# Side-chain edits in a minibinder against a NIL domain-containing protein

The target was a NIL domain-containing protein from the Terrabacteria group.

Target sequence: MAKLKIKLTFPEKLIKEPVIYNLSKKYNIVTNIRRANVEAKIGWVVLEMDASMESLQSGLTYLDEVGVIVEQLDGGLEG

Starting binder: QKLELSKEAKTQIYALFHPFKDYEFEFEPKIIGGKKYFYAKGKIDDKYVSPGPYLFIFVERNGKLYLKEVIALQ

Folding the sequences together gives this model.
């Protein structure tokens, strides 16, 4: 099992799909929202993810596919 | 005084935390830098999301609350 901390930035165009829910439900990733700011037109979320390396990689691929800007924090993946 | 979450705030909370919209918030007004905010604490009951607690910060506009920020408290 591994832990990854990321910052997600949502472009001004609203993504109608529940991205963080899908990480949890569809990819078996336990999520922990550390902070979210939705005051500006461009919202962001700092998220910790806890899952297998396989699940984390699948989740990261999904985030890229839906157009969320992802910044890995705190050294990235640990195996 | 009874305050209601805007549709936008409900949608944003759903996007962050799943369909836990039966959430009862007790709002505490705060004035910071001359601007009024409404603070609420909450926990999430979902096996895929850390339960918190979380601090939700709202601003009021036209009688409805809009989500500004969420902060994990632990």
């Amino acid at each position: 099992m591994a832990k990854l901390k990321i910052k997600l930035t949502f472009p001004e165009k609203l993504i109608k799909e529940p991205v963080i829910y899908n990480l949890s439900k569809k990819y078996n990733i336990v999520t922990n929202i550390r902070r979210a700011n939705v005051e500006a037109k461009i919202g962001w979320v700092v998220l910790e993810m806890d899952a297998s390396m396989e699940s984390l990689q699948s989740g990261l691929t999904y985030l890229d596919e839906v157009g969320v800007i992802v910044e890995q924090l705190d050294g990235g993946l640990e195996g | 005084q009874k305050l209601e979450l805007s549709k936008e705030a409900k949608t944003q909370i759903y996007a962050l935390f799943h369909p836990f919209k039966d959430y009862e918030f007790e709002f505490e007004p705060k004035i910071i830098g001359g601007k009024k905010y409404f603070y609420a604490k909450g926990k999430i009951d979902d096996k895929y999301v850390s339960p918190g607690p979380y601090l939700f910060i709202f601003v009021e506009r036209n009688g409805k609350l809009y989500l500004k920020e969420v902060i994990a408290l632990q």

All structures and binding effects were computed, and none was measured experimentally.

1. Gln12Met changed a residue in the binder's first helix that rested against target Val38. On this prediction, the edit would make binding little different, and the starting binder remained the parent sequence. Methionine kept that contact and also reached target Ile15, but the extra nonpolar contact apparently counted for little.

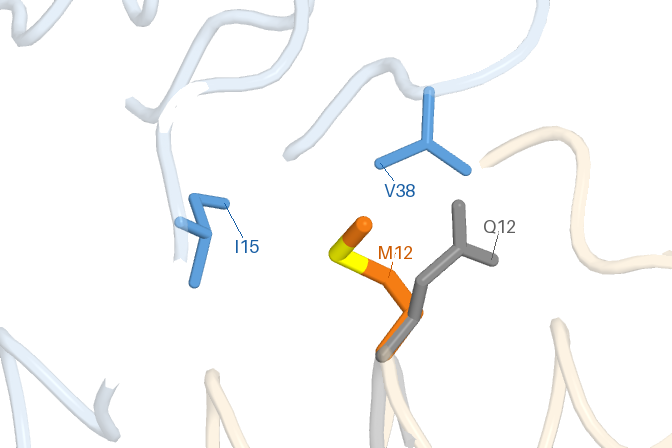
Gln12Met with target Ile15 and Val38; close-ups show old side chains in gray, new ones in orange and target residues in blue. Each close-up shows one of several predicted models, with close polar atoms joined by dashes; a bond that most other predictions lack is treated as absent in the text.

2. Lys68His/Gln74Leu altered the fourth strand and the terminal loop. Lys68 had shared backbone hydrogen bonds with target Val38 and Glu39 and a salt bridge with Glu39, while the Gln74 backbone bonded to target Arg34. The pair left the predicted hold looser than that of the parent sequence. Leu74 kept its bond, but His68 exchanged the salt bridge and backbone bond to Glu39 for packing and a side-chain hydrogen bond, possibly a poor trade.

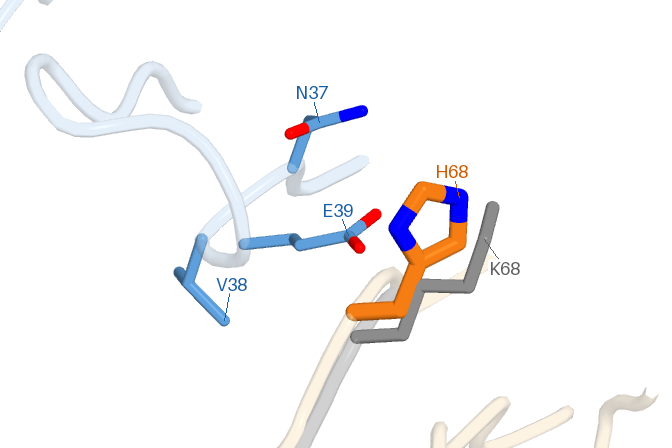
Lys68His with target Asn37, Val38 and Glu39.

3. Val70Asn/Ile71Glu replaced two fourth-strand residues, one backbone-paired with target Ala36 and the other lying against target Arg35. The variant underperformed the parent sequence in modelled binding. Asn70 added a hydrogen bond to Ala36 and Glu71 a salt bridge to Arg35, while contacts with target Ser24 and Ile33 disappeared. The polar gains may not have offset removing two strand-favoring, β-branched residues.

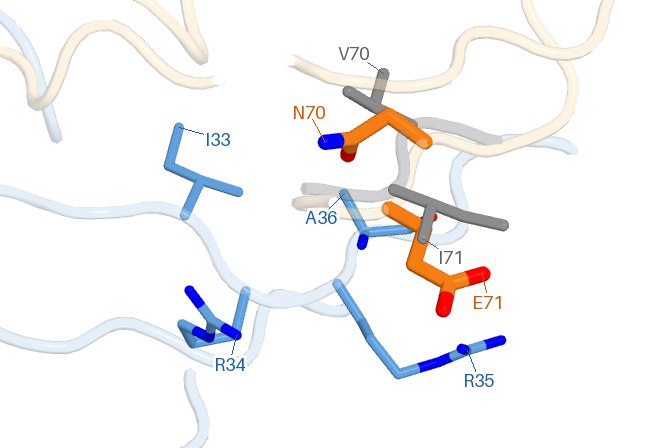
Val70Asn/Ile71Glu with target Ile33 to Ala36.

4. Lys68His/Ile71Trp changed the partners of target Glu39 and Arg35. The prediction was for weaker binding. Trp71 still lay against Arg35, but His68 kept only the backbone bond to target Val38. This again suggested a role for Glu39, although neither edit was isolated.

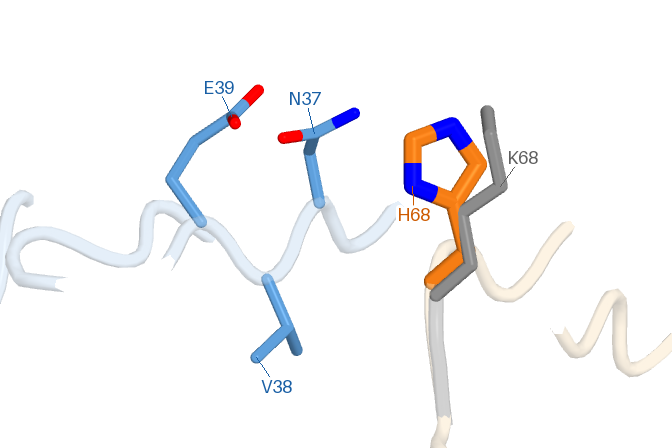
Lys68His with target Asn37, Val38 and Glu39.

5. Val49Gln/Ser50Lys altered a loop where Val49 grazed target Ser24 and Thr31, and Ser50 paired with the Thr31 backbone and touched target Asn32. The edits tightened the predicted hold, and both entered the parent sequence. Gln49 lightly brushed target Ile20, Thr31 and Ile33, while Lys50 made the same contacts as serine. These small differences did not explain the gain.

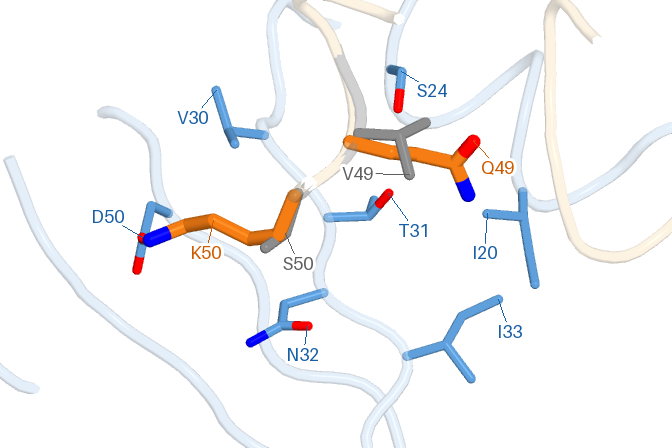
Val49Gln/Ser50Lys with target Ile20, Ser24, Val30 to Ile33, and Asp50.

6. Lys68Trp/Glu69Leu replaced the fourth-strand residues that formed salt bridges with target Glu39 and Arg35. Computed binding fell far below that of the parent sequence. Trp68 retained the backbone bond to target Val38, and Leu69 met target Asn37. Uncharged side chains probably could not compensate for the two lost charge pairs.

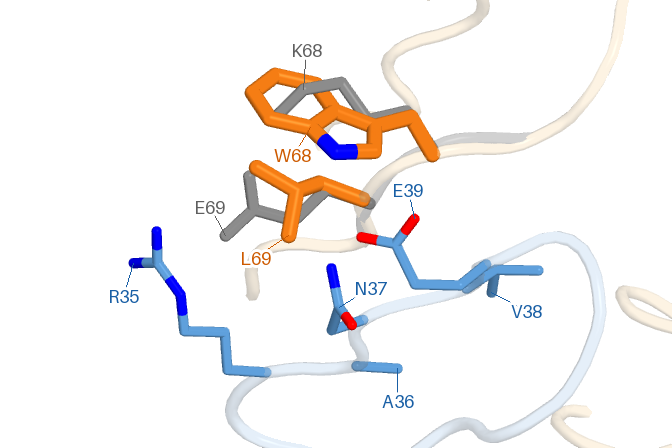
Lys68Trp/Glu69Leu with target Arg35 to Glu39.

7. Thr11Glu placed an acid at a first-helix position with no persistent target contact. On this prediction, binding would be about the same, and the edit was not kept. Glutamate also made no lasting contact, which likely explained its neutrality.

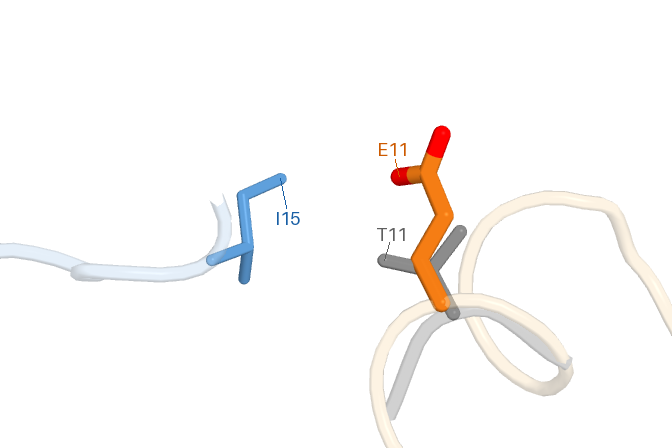
Thr11Glu with target Ile15.

8. His18Pro changed a residue in the loop after the first helix that leaned on target Tyr21. The edit left the modelled hold tighter and joined the parent sequence. The new proline touched both Tyr21 and the target's own Pro18. Binder Tyr14 also met that target proline, while binder Pro19 packed against Tyr21 and binder Asp46 hydrogen-bonded to it. Proline may have stiffened the loop in a suitable shape, outweighing contacts lost at target Ser24, Ile33 and Ala36.

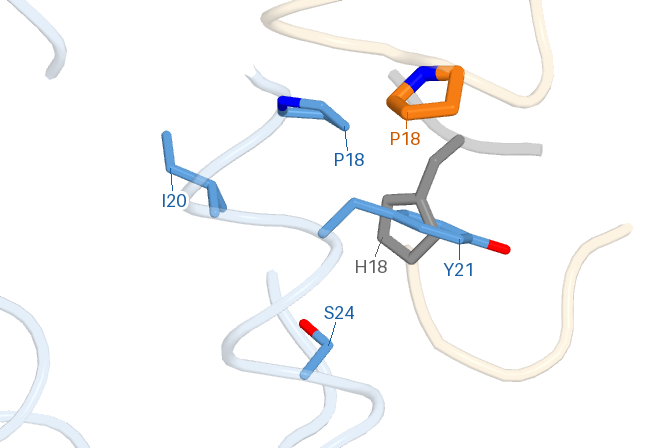
His18Pro with target Pro18, Ile20, Tyr21 and Ser24.

9. Gln49Glu put a charge on a loop residue that only skimmed target Tyr21, Thr31 and Ile33. The variant greatly underperformed the parent sequence in predicted binding. Glu49 had no stable contact, and several contacts with target Pro18 and Tyr21 vanished. Since glutamine and glutamate are similar in size, the charge was the likely cause.

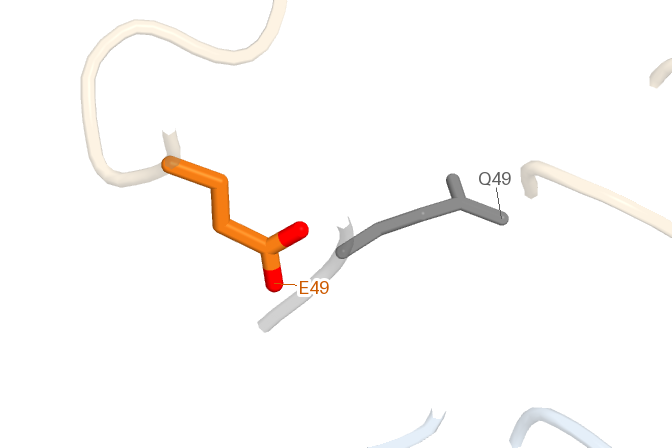
Gln49Glu, with the old binder overlaid on the new pose and no target residue near enough to draw.

10. Leu16Ile altered a first-helix residue in light contact with target Ile33, Ala36, Val38 and Val45. The edit was predicted to make binding much weaker. Ile16 settled against Ile33, but binder Asp46 and Tyr48 lost hold of target Tyr21. Branching closer to the backbone may have disturbed the helix and its surroundings.

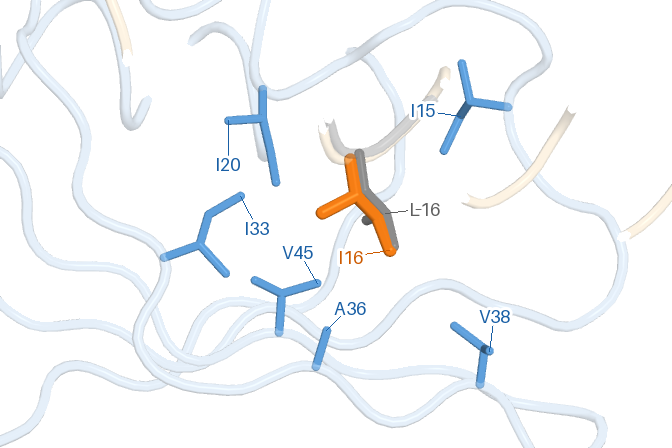
Leu16Ile with target Ile15, Ile20, Ile33, Ala36, Val38 and Val45.

11. Glu69Trp replaced the salt-bridge partner of target Arg35. It left the computed hold far looser. Tryptophan spread across target Arg35, Asn37 and Trp44, while binder Lys68 stopped packing against target Glu39. Broader contact was apparently no substitute for complementary charge.

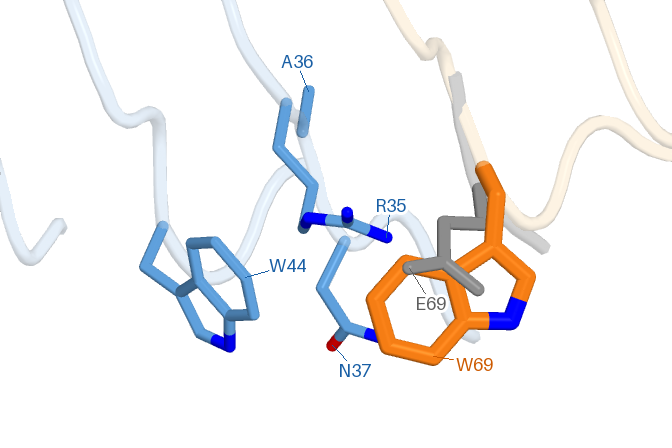
Glu69Trp with target Arg35, Ala36, Asn37 and Trp44.

12. Lys50Asn changed a loop residue that, in the current parent sequence, touched target Val30 and Asn32, paired with the Thr31 backbone and formed a salt bridge with target Asp50. Modelled binding fell far short of that of the parent sequence. Asn50 kept the backbone pairing and hydrogen-bonded to Asn32, but the salt bridge and some contacts with target Pro18 and Tyr21 were lost. Lysine's reach and charge probably mattered.

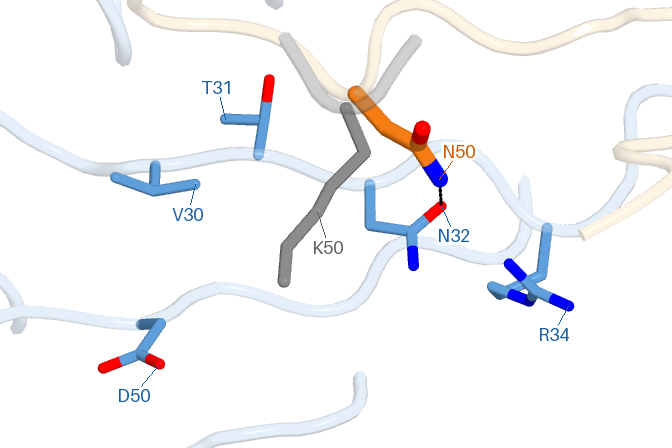
Lys50Asn with target Val30, Thr31, Asn32, Arg34 and Asp50.

13. Tyr48Arg replaced a loop residue that lay against target Tyr21, Ser24 and Lys25 and bonded through its backbone to target Thr31. On this prediction, binding would be much weaker. Arg48 still contacted the last three, but not Tyr21, which also lost contacts from binder Pro19 and Asp46. The aromatic ring may have organized this cluster, and a positive charge near Lys25 may have been unfavorable.

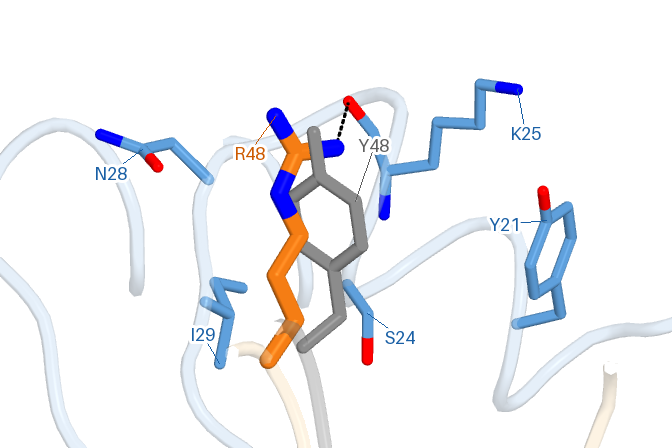
Tyr48Arg with target Tyr21, Ser24, Lys25, Asn28 and Ile29.

14. Gln49Gly/Lys50Glu removed the side chain skimming target Tyr21, Thr31 and Ile33 and reversed the charge facing target Asp50. The pair left the predicted hold far looser. The binder shifted, and neither new residue kept a consistent target contact. Charge repulsion and a more flexible loop could both have contributed.

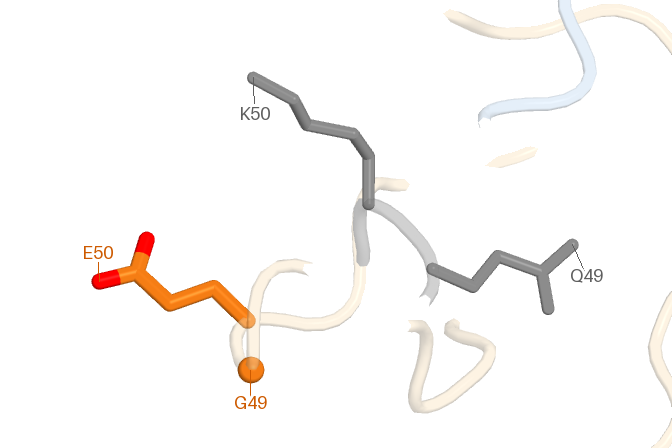
Gln49Gly/Lys50Glu, with the old binder overlaid on the new pose and no target residue near enough to draw.

15. Tyr54Asn shortened a third-strand residue that hydrogen-bonded to target Asn32. The variant underperformed the parent sequence in computed binding. Asn54 merely grazed target Ile33, and some contacts with target Pro18 and Tyr21 were lost, although the first helix gained others at target Ala36 and Ile42. Asparagine was probably too short to reach Asn32.

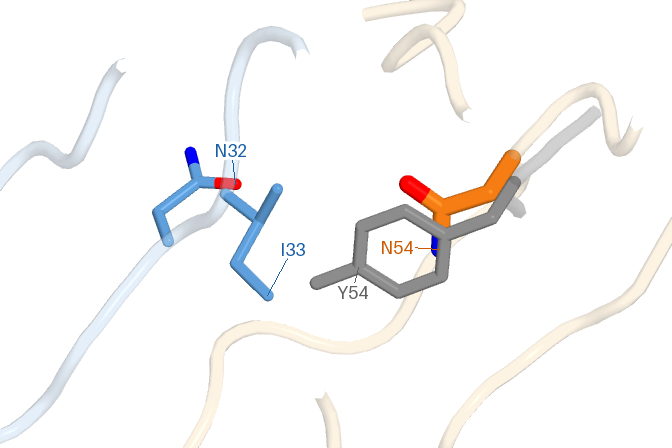
Tyr54Asn with target Asn32 and Ile33.

16. Lys68Pro changed only the strand residue that was backbone-paired with target Val38 and Glu39 and charge-paired with the latter. Binding was predicted to be weaker. Proline, lacking both a charge and an amide hydrogen, touched Glu39 but lost both bonds to it, and binder Leu67 parted from Val38. The missing salt bridge, common to every replacement of Lys68, was a plausible contributor.

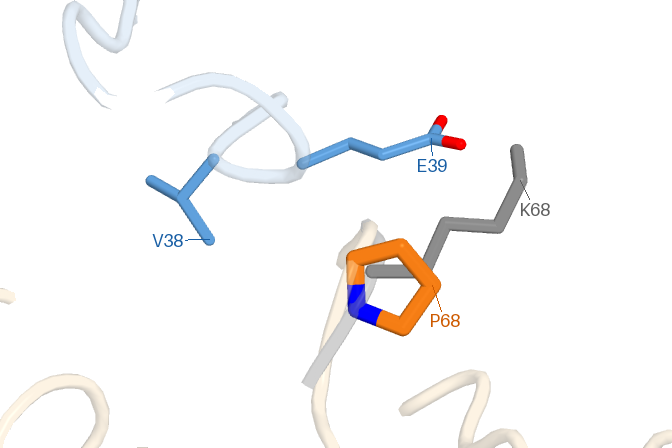
Lys68Pro with target Val38 and Glu39.

17. Lys50Tyr put an aromatic ring at the loop position contacting target Val30, Thr31, Asn32 and Asp50. The modelled hold became far looser. Tyrosine maintained none of these contacts, not even the backbone pairing. As with asparagine, the result suggested a preference for a long, positive side chain.

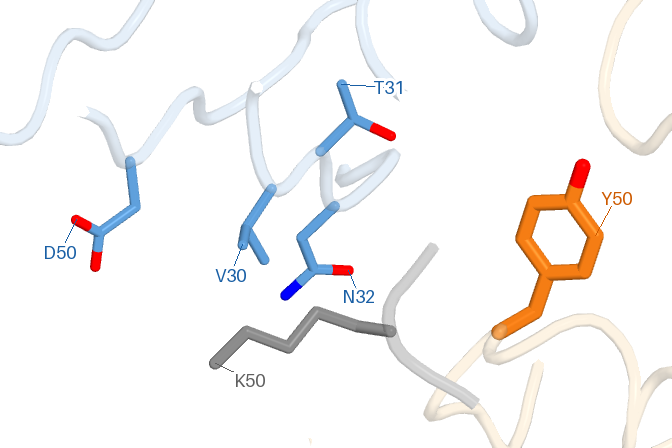
Lys50Tyr with target Val30, Thr31, Asn32 and Asp50.

18. Tyr48Met/Gln74Tyr replaced the ring lying against target Tyr21, Ser24 and Lys25, and a terminal residue then only brushing target Arg34. Predicted binding was far poorer than that of the parent sequence. Met48 kept Ser24 but exchanged Tyr21 and Lys25 for target Asn28, Ile29 and Val30, while Tyr74 bonded to target Asn32 and Arg34. Losing the ring at position 48 was again a plausible cause, although the edits were not separated.

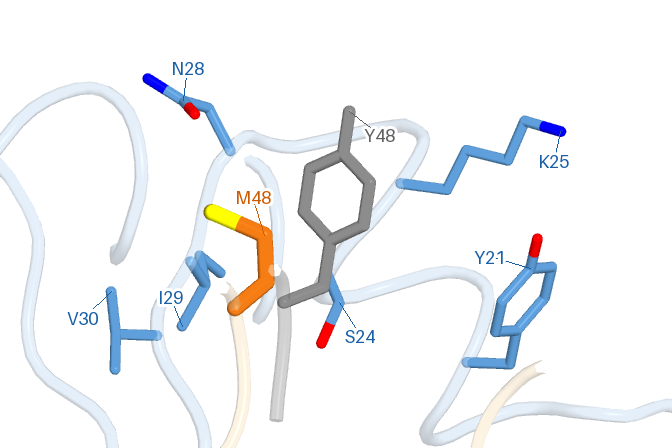
Tyr48Met with target Tyr21, Ser24, Lys25 and Asn28 to Val30.

19. Glu69Ala trimmed the acidic partner of target Arg35 to a methyl group. On this prediction, the edit would make binding much weaker. Alanine scarcely reached target Ala36, and some contacts with target Pro18 and Tyr21 were also lost. With small and bulky replacements both faring poorly, loss of the salt bridge was the likeliest shared cause.

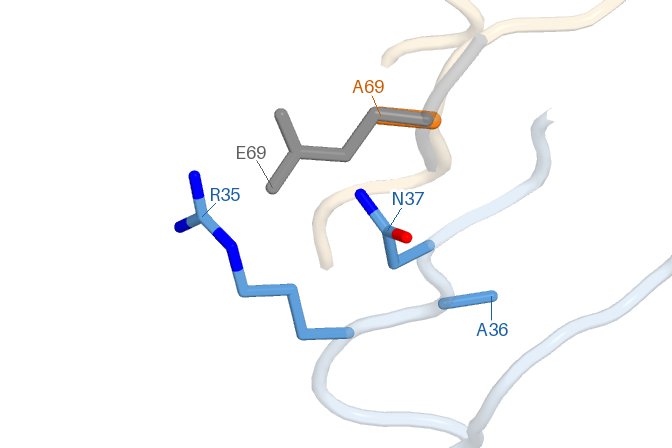
Glu69Ala with target Arg35, Ala36 and Asn37.

The best design carried His18Pro/Val49Gln/Ser50Lys and was predicted to bind far better than the starting binder.

Final sequence: QKLELSKEAKTQIYALFPPFKDYEFEFEPKIIGGKKYFYAKGKIDDKYQKPGPYLFIFVERNGKLYLKEVIALQ

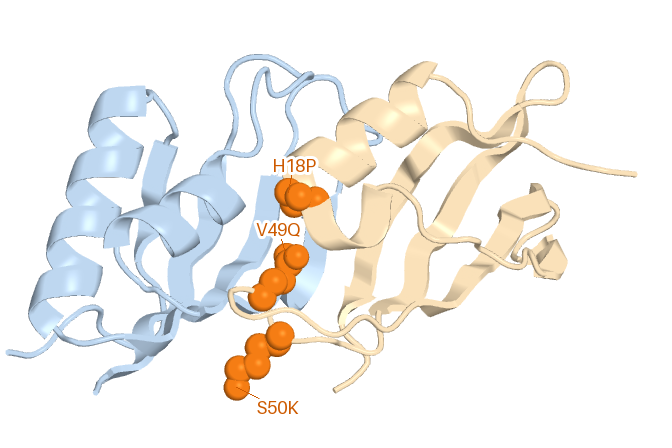
The final complex, with the target in pale blue, the binder in pale orange and the side chains of His18Pro/Val49Gln/Ser50Lys as orange spheres.

The predictions favored a binder whose fourth strand paired with the target backbone between Arg34 and Glu39, with an acid at position 69 for target Arg35 and lysine at 68 for target Glu39. Around target Pro18 and Tyr21, they favored proline at binder position 18 and tyrosine at 48, supported by binder Tyr14, Pro19 and Asp46. They also preferred neutral glutamine at 49, a long positive side chain at 50 facing target Asp50, tyrosine at 54 reaching target Asn32, and leucine over isoleucine at 16. The edits at 11 and 12 made little predicted difference. The changes to avoid were trading salt bridges for hydrophobic bulk, placing acids at 49 or 50, and disturbing the cluster around target Tyr21, even when new contacts formed elsewhere.